# Mutating a minibinder against a bacterial acylphosphatase

The target is an acylphosphatase from a Clostridiaceae bacterium.

Target sequence: MVRDFFIIKGYVQGVGFRYFVSYTAKLYDLTGWIKNCDDGSVQMEAQGKKDSLEEFINKIKIGNGFCEIEDIFINEIKPVKNERNFKIIY

Starting design, an 89-residue minibinder: DEFSFSDREIRRIARELIRDLENMRKRTDDPEMKKFFSQFKNVGKDILKGFPAEELREKLEKILEKLPPALRYLYDGVLDVIEALIDSQ

Backbone model:
């Protein structure tokens, strides 16, 4: 199990990005969370099998057709136990 | 199953979803895509009005019957949120 923390910058708020990412994370059996930040960036944590997380990252970089990702910063962090869902923090 | 939201959370999420769907509609040139964004936005508004879950599901099913399969991927995440809101009622 691998867990990553993401900071995503660009035109990524108000364009359905959180909904797209949350749905995609569930398809890859990832757990974690995603939220809009006050500075216009999106932050998230995602945890799952290494190969699933790699494919998820490739998928979200393609986007949903409405967002424009300028930068993605990714740091590996310590996995958590007993996380069962991927949720949007409002 | 998704965990339930409080009534206050449902209203906040629905209002945010409505704003996001309107913004996406405005950024789309394709009339058919605009139409579906508007229809999902209206389901969000009906959630705010307190429509019964059964009625909301019927409206959603009618929208999905007409949604071309090639466009479905654009709305999957929005659908997931709407269904979670309906299920929380």
């Amino acid at each position: 199990m691998v867990r990553d923390f993401f900071i995503i910058k660009g035109y990524v708020q108000g364009v359905g990005f959180r909904y797209f990412v949350s749905y995609t994370a569930k398809l890859y059996d990832l757990t974690g969370w995603i939220k809009n930040c006050d500075d216009g960036s999106v932050q998230m944590e995602a945890q799952g099998k290494k190969d699933s997380l790699e494919e998820f990252i490739n998928k979200i970089k393609i986007g949903n057709g409405f967002c424009e990702i300028e930068d993605i910063f990714i740091n590996e962090i310590k996995p958590v136990k007993n996380e069962r869902n991927f949720k949007i923090i409002y | 199953d998704e965990f339930s939201f409080s009534d206050r959370e449902i209203r906040r999420i629905a209002r945010e979803l409505i704003r996001d769907l309107e913004n996406m509609r405005k950024r789309t040139d394709d009339p058919e895509m605009k139409k579906f964004f508007s229809q999902f936005k209206n389901v969000g508004k009906d959630i705010l009005k307190g429509f019964p879950a059964e009625e909301l599901r019927e409206k959603l099913e009618k929208i999905l019957e007409k949604l071309p399969p090639a466009l479905r991927y654009l709305y999957d995440g929005v659908l997931d949120v709407i269904e979670a809101l309906i299920d929380s009622q």

The binder's first helix lies along the target's G14–G16 loop and neighbouring helical residues R18 and Y19, and also reaches Y11 and Y90. Its second helix meets target F66, while its fourth rests against target Y19 and Y23.

Every structure, gain, loss and unchanged result here is computed, not measured. Each mutant is compared with the template, meaning the best design so far, which is initially the starting sequence. Mutations always refer to binder residues.

## 1. N23K

N23K is predicted to be strongly deleterious. In the template, this first-helix asparagine hydrogen bonds to the backbone of target G14. With lysine, the complex has no reliable modelled arrangement, perhaps because a long, charged side chain cannot reproduce that short-range bond.

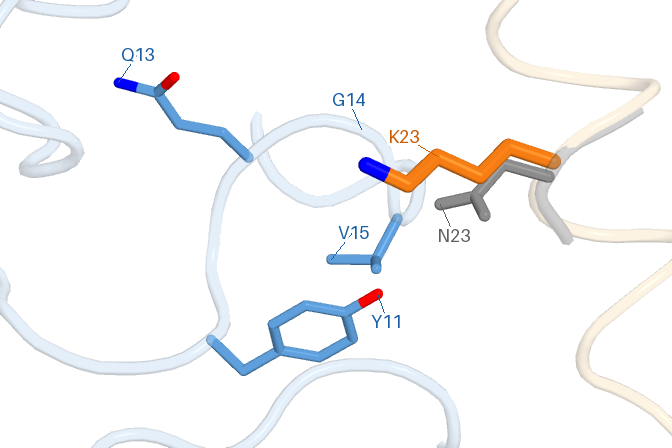
N23K beside target Y11, Q13, G14 and V15, with the old side chain gray, the new one orange and target residues blue. Here and below, any dashes link polar atoms that lie close in one sampled model; the discussion ignores those that don't recur across predictions.

## 2. R27Y

The modelled interface deteriorates with R27Y. Arginine, late in the first helix, hydrogen bonds to target Y11 and lies against both Y11 and V15. Tyrosine touches target F66 instead, and that aromatic contact apparently does not repay what is lost.

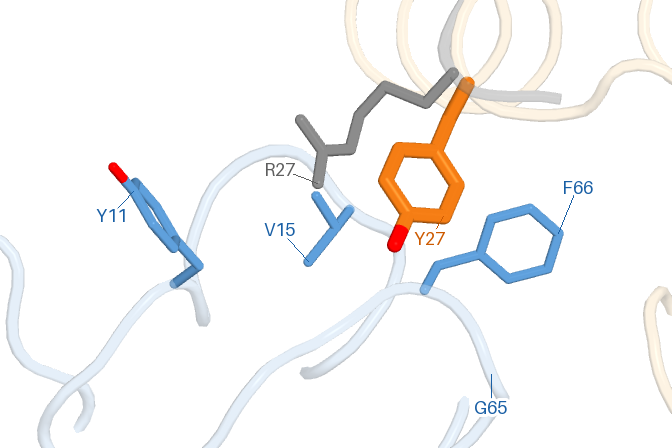
R27Y with target Y11, V15, G65 and F66.

## 3. E16I

E16I is predicted to be deleterious. The first-helix glutamate forms a salt bridge with target R18, which isoleucine cannot do. The new side chain leans on target Y90, and binder V78 gains contact with target Y19, but nonpolar contact seems a poor exchange for the charge pair.

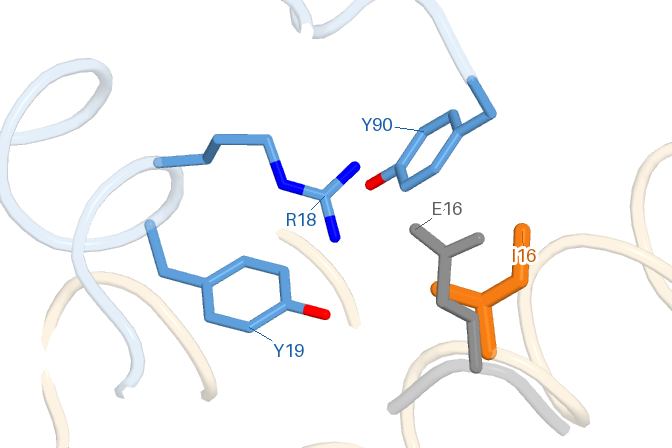
E16I with target R18, Y19 and Y90.

## 4. E16A

With E16A, the modelled interface deteriorates sharply. As with isoleucine, the bridge to target R18 gives way to contact with Y90, and binder D20 leaves target G14. Alanine may fare worse because it offers less surface in compensation.

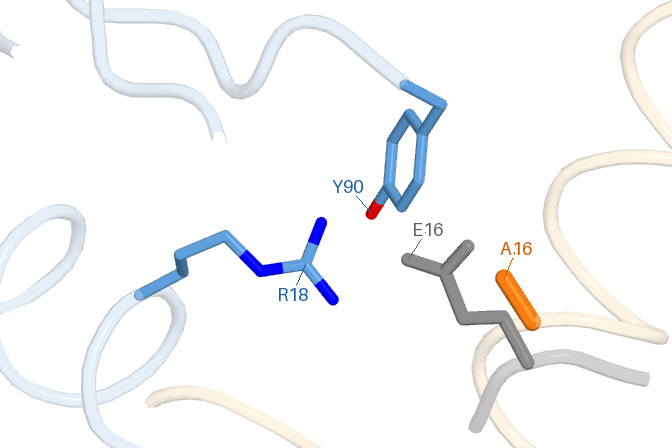
E16A with target R18 and Y90.

## 5. E2M

E2M is predicted to be neutral. Neither glutamate nor methionine holds a lasting target contact from this N-terminal loop. Neighbouring binder F3 loses its contact with target N85 at no evident cost, and the template stays unchanged.

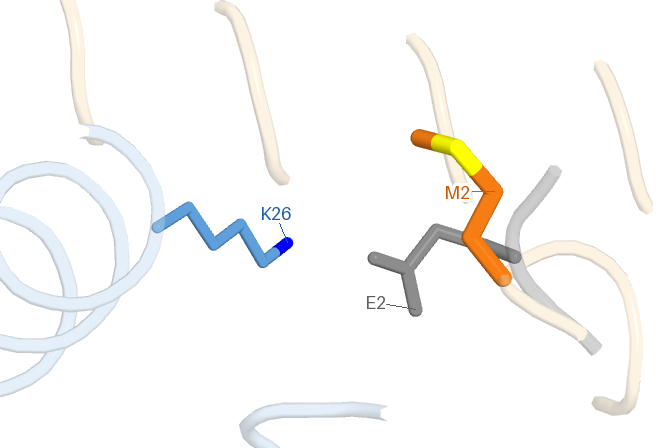
E2M with target K26.

## 6. D20L

The prediction for D20L is strongly deleterious. From the first helix, aspartate touches target G14 and Y19, forms a salt bridge with R18 and hydrogen bonds to Y19. Leucine is similar in shape but can make neither polar interaction, which may explain why the mutant cannot be placed on the target with confidence.

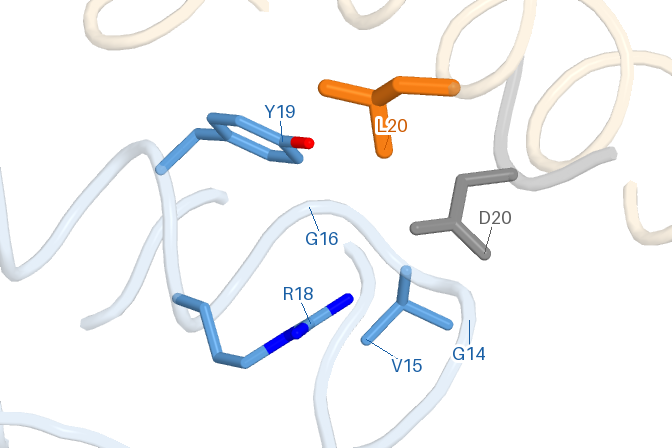
D20L with target G14, V15, G16, R18 and Y19.

## 7. E16K

E16K makes the modelled interface deteriorate severely, leaving no dependable docked structure. The acid that paired with target R18 becomes a base, so attraction probably turns into repulsion.

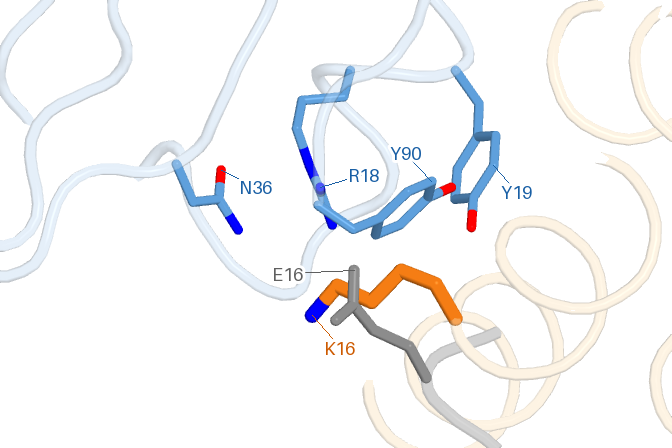
E16K with target R18, Y19, N36 and Y90.

## 8. N23A

N23A is predicted to be highly deleterious. Alanine only grazes target G14, and the backbone hydrogen bond is gone, although binder R27 picks up target F66. Since a small replacement suffers as lysine does, the missing bond is a likelier cause than crowding alone.

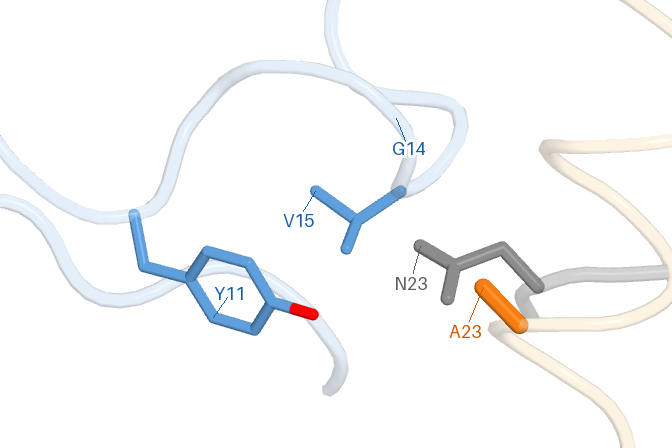
N23A with target Y11, G14 and V15.

## 9. E16F

A large deterioration of the modelled interface follows E16F. Phenylalanine removes the salt bridge to target R18, and the binder's placement becomes uncertain. Small, branched, basic and aromatic replacements all lose ground here, suggesting that the negative charge is what matters.

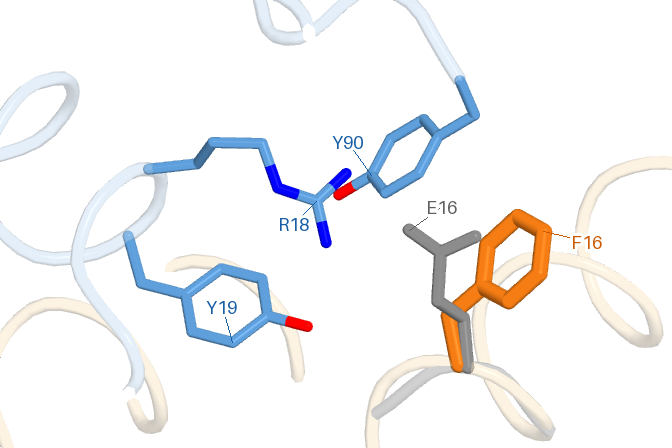
E16F laid onto the template's pose, with target R18, Y19 and Y90.

## 10. F37D

F37D is predicted to be strongly deleterious. The second-helix phenylalanine rests against target F66, whereas aspartate finds no stable partner. Binder T28 gains contact with F66, but binder D20 loses its hydrogen bond to target Y19. A charge is probably ill suited to this hydrophobic patch, and may also disturb the binder's own packing.

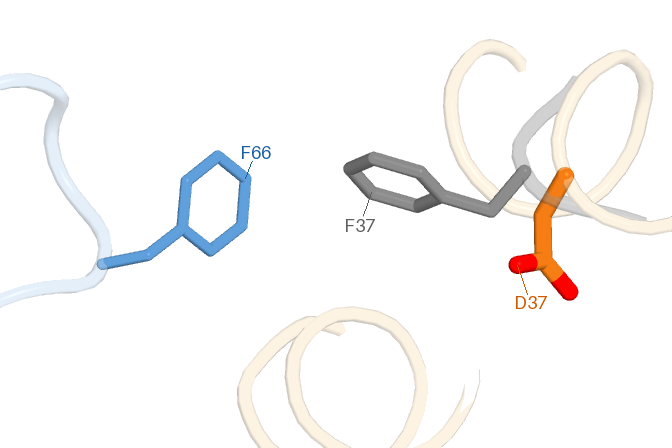
F37D with target F66.

## 11. I13F

The modelled interface holds about level with I13F. This first-helix side chain switches from target Y90 to Y19. Binder D20 gives up its polar links to target R18 and Y19 but bonds to the G16 backbone, while binder R12 loses its bond to the Y90 backbone. Gains and losses seem to cancel, and the mutation is not kept.

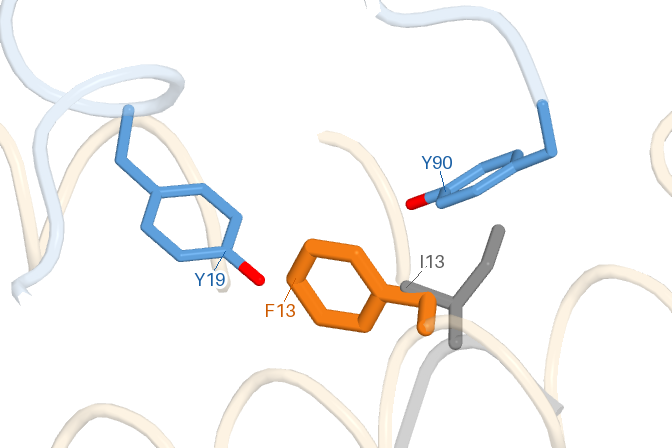
I13F with target Y19 and Y90.

## 12. N23L

For N23L, the predicted effect is highly deleterious. Leucine makes only faint contact with target G14, and binder V81 leaves target Y19. Roughly matching asparagine's size without its amide is evidently not enough, which again points to the backbone hydrogen bond.

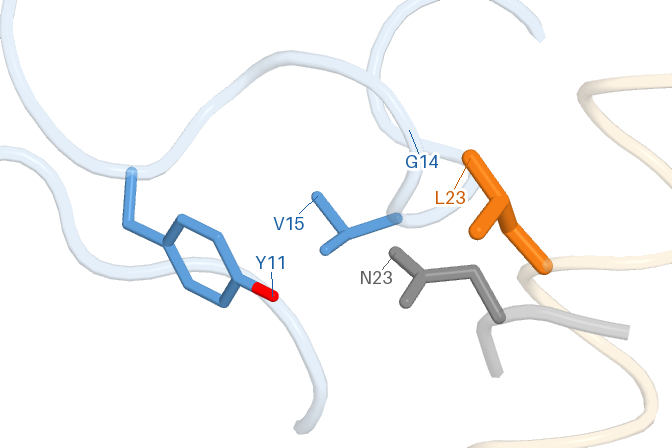
N23L with target Y11, G14 and V15.

## 13. V81F

V81F comes out neutral in the prediction. Like valine, the fourth-helix phenylalanine touches target Y19, and it also reaches I88. Losses elsewhere, including binder R12's bond to the target Y90 backbone, may offset the extra contact. The template keeps valine.

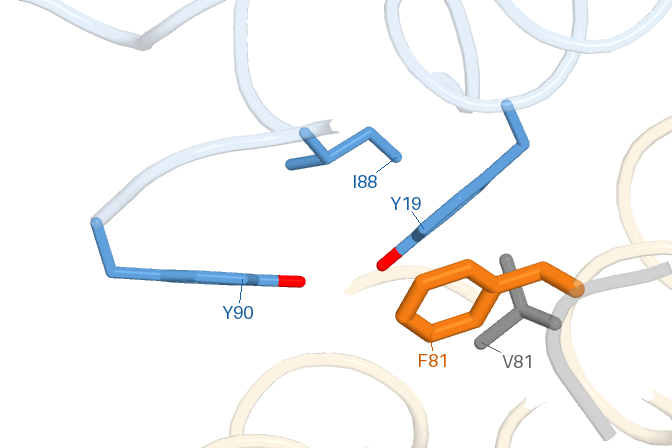
V81F with target Y19, I88 and Y90.

## 14. D76V

The modelled interface improves with D76V. Both aspartate and valine lie against target Y23 from the fourth helix, but a nonpolar side chain plausibly suits the ring better, since covering a charge costs favorable contact with water.

The binder also shifts. Its Y73 reaches target Y19, while its D20 leaves Y19 to contact target G16 and hydrogen bond to that residue's backbone. The gain may therefore extend beyond the mutated position. This mutant becomes the template.

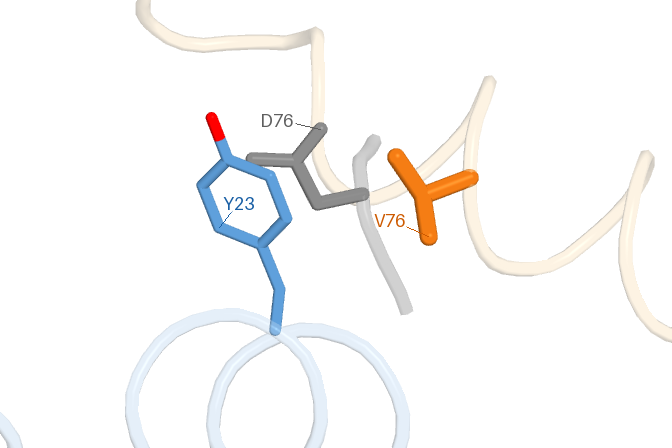
D76V with target Y23, the old binder laid onto the new pose.

## 15. G77L

Added to the new template, G77L is predicted to be strongly deleterious. The fourth-helix glycine just brushes target Y19, and leucine presses against it. Binder D20 returns to Y19 and loses target G16, while binder R12 loses its bond to the target Y90 backbone. The added bulk may wedge the binder out of its close fit.

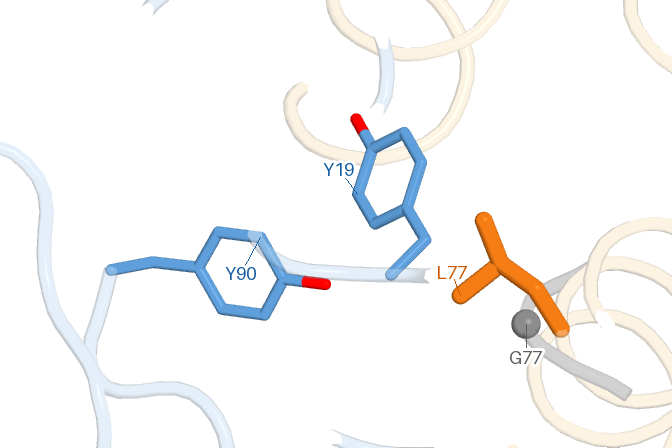
G77L with target Y19 and Y90.

## 16. Y75E

Y75E is predicted to be beneficial. Tyrosine at this fourth-helix position has no persistent target contact, and glutamate only skims target Y23, so direct contacts do not explain the gain.

Elsewhere, binder D20 and V76 gain contact with target Y19, and the backbone of binder L17 hydrogen bonds to it, while binder D80 loses its salt bridge with target K26. The benefit may come from a better seating around Y19. The template now carries D76V+Y75E.

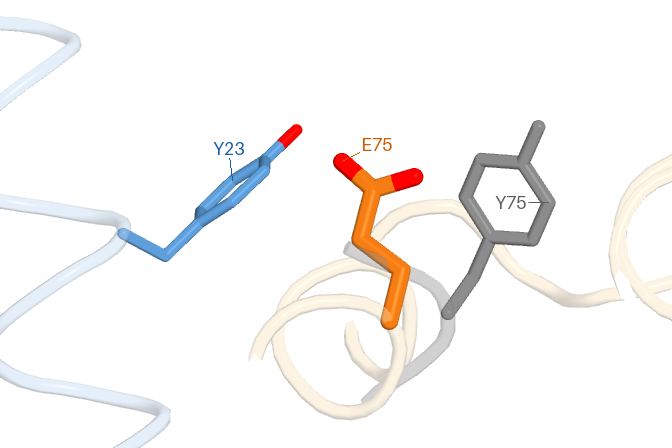
Y75E with target Y23.

## 17. S38E

S38E leaves the modelled interface about the same. Neither serine nor glutamate engages the target consistently from this second-helix position, so the added charge has no obvious partner. The mutation is not carried forward.

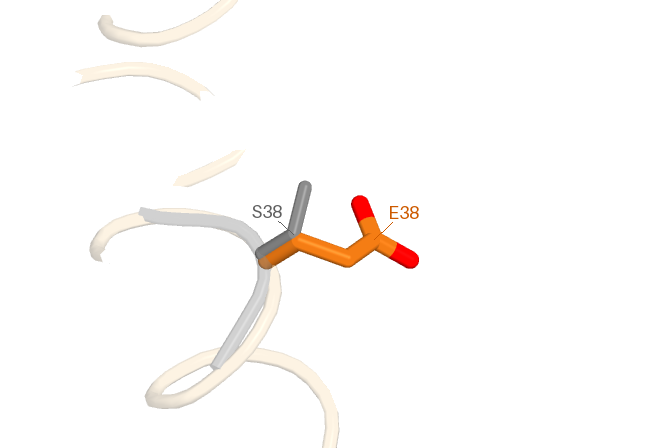
S38E, with no target residue close enough to be drawn.

## What this target wants from a binder

The best design is D76V+Y75E, with a confidently modelled interface that is predicted to be far better than the starting one.

Final sequence: DEFSFSDREIRRIARELIRDLENMRKRTDDPEMKKFFSQFKNVGKDILKGFPAEELREKLEKILEKLPPALRYLEVGVLDVIEALIDSQ

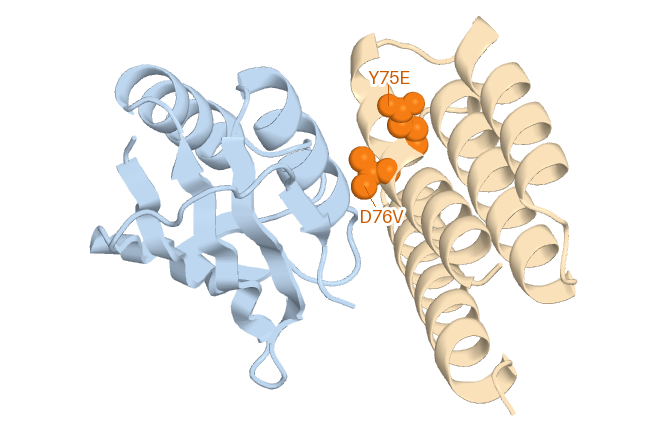
The whole final complex, with the target pale blue, the binder pale orange and side chains that differ from the start as orange spheres.

The predictions favor precise polar contacts from the first helix. Binder position 16 wants an acid opposite target R18, and position 23 wants asparagine's hydrogen bond to the target G14 backbone. Position 20 prefers aspartate to leucine, and in the final model it bonds to the target G16 backbone. At position 27, beside target Y11, arginine does better than tyrosine.

Around these, the predictions favor nonpolar cover for the target's aromatic rings. Binder F37 meets target F66, together with M24 and M33, which were not varied. Binder V76 lies across target Y19 and Y23, as does the unmutated Y73. Nearby, position 77 does better as glycine than leucine, and position 75 prefers glutamate to tyrosine, probably for indirect reasons.

The changes to avoid, by these predictions, are nonpolar or basic replacements for the key polar residues, an acid against target F66 or at binder position 76, and bulk at position 77. Larger rings at binder positions 13 and 81 are tolerated but bring no predicted gain, and the same holds for the mutations tried away from the interface at positions 2 and 38.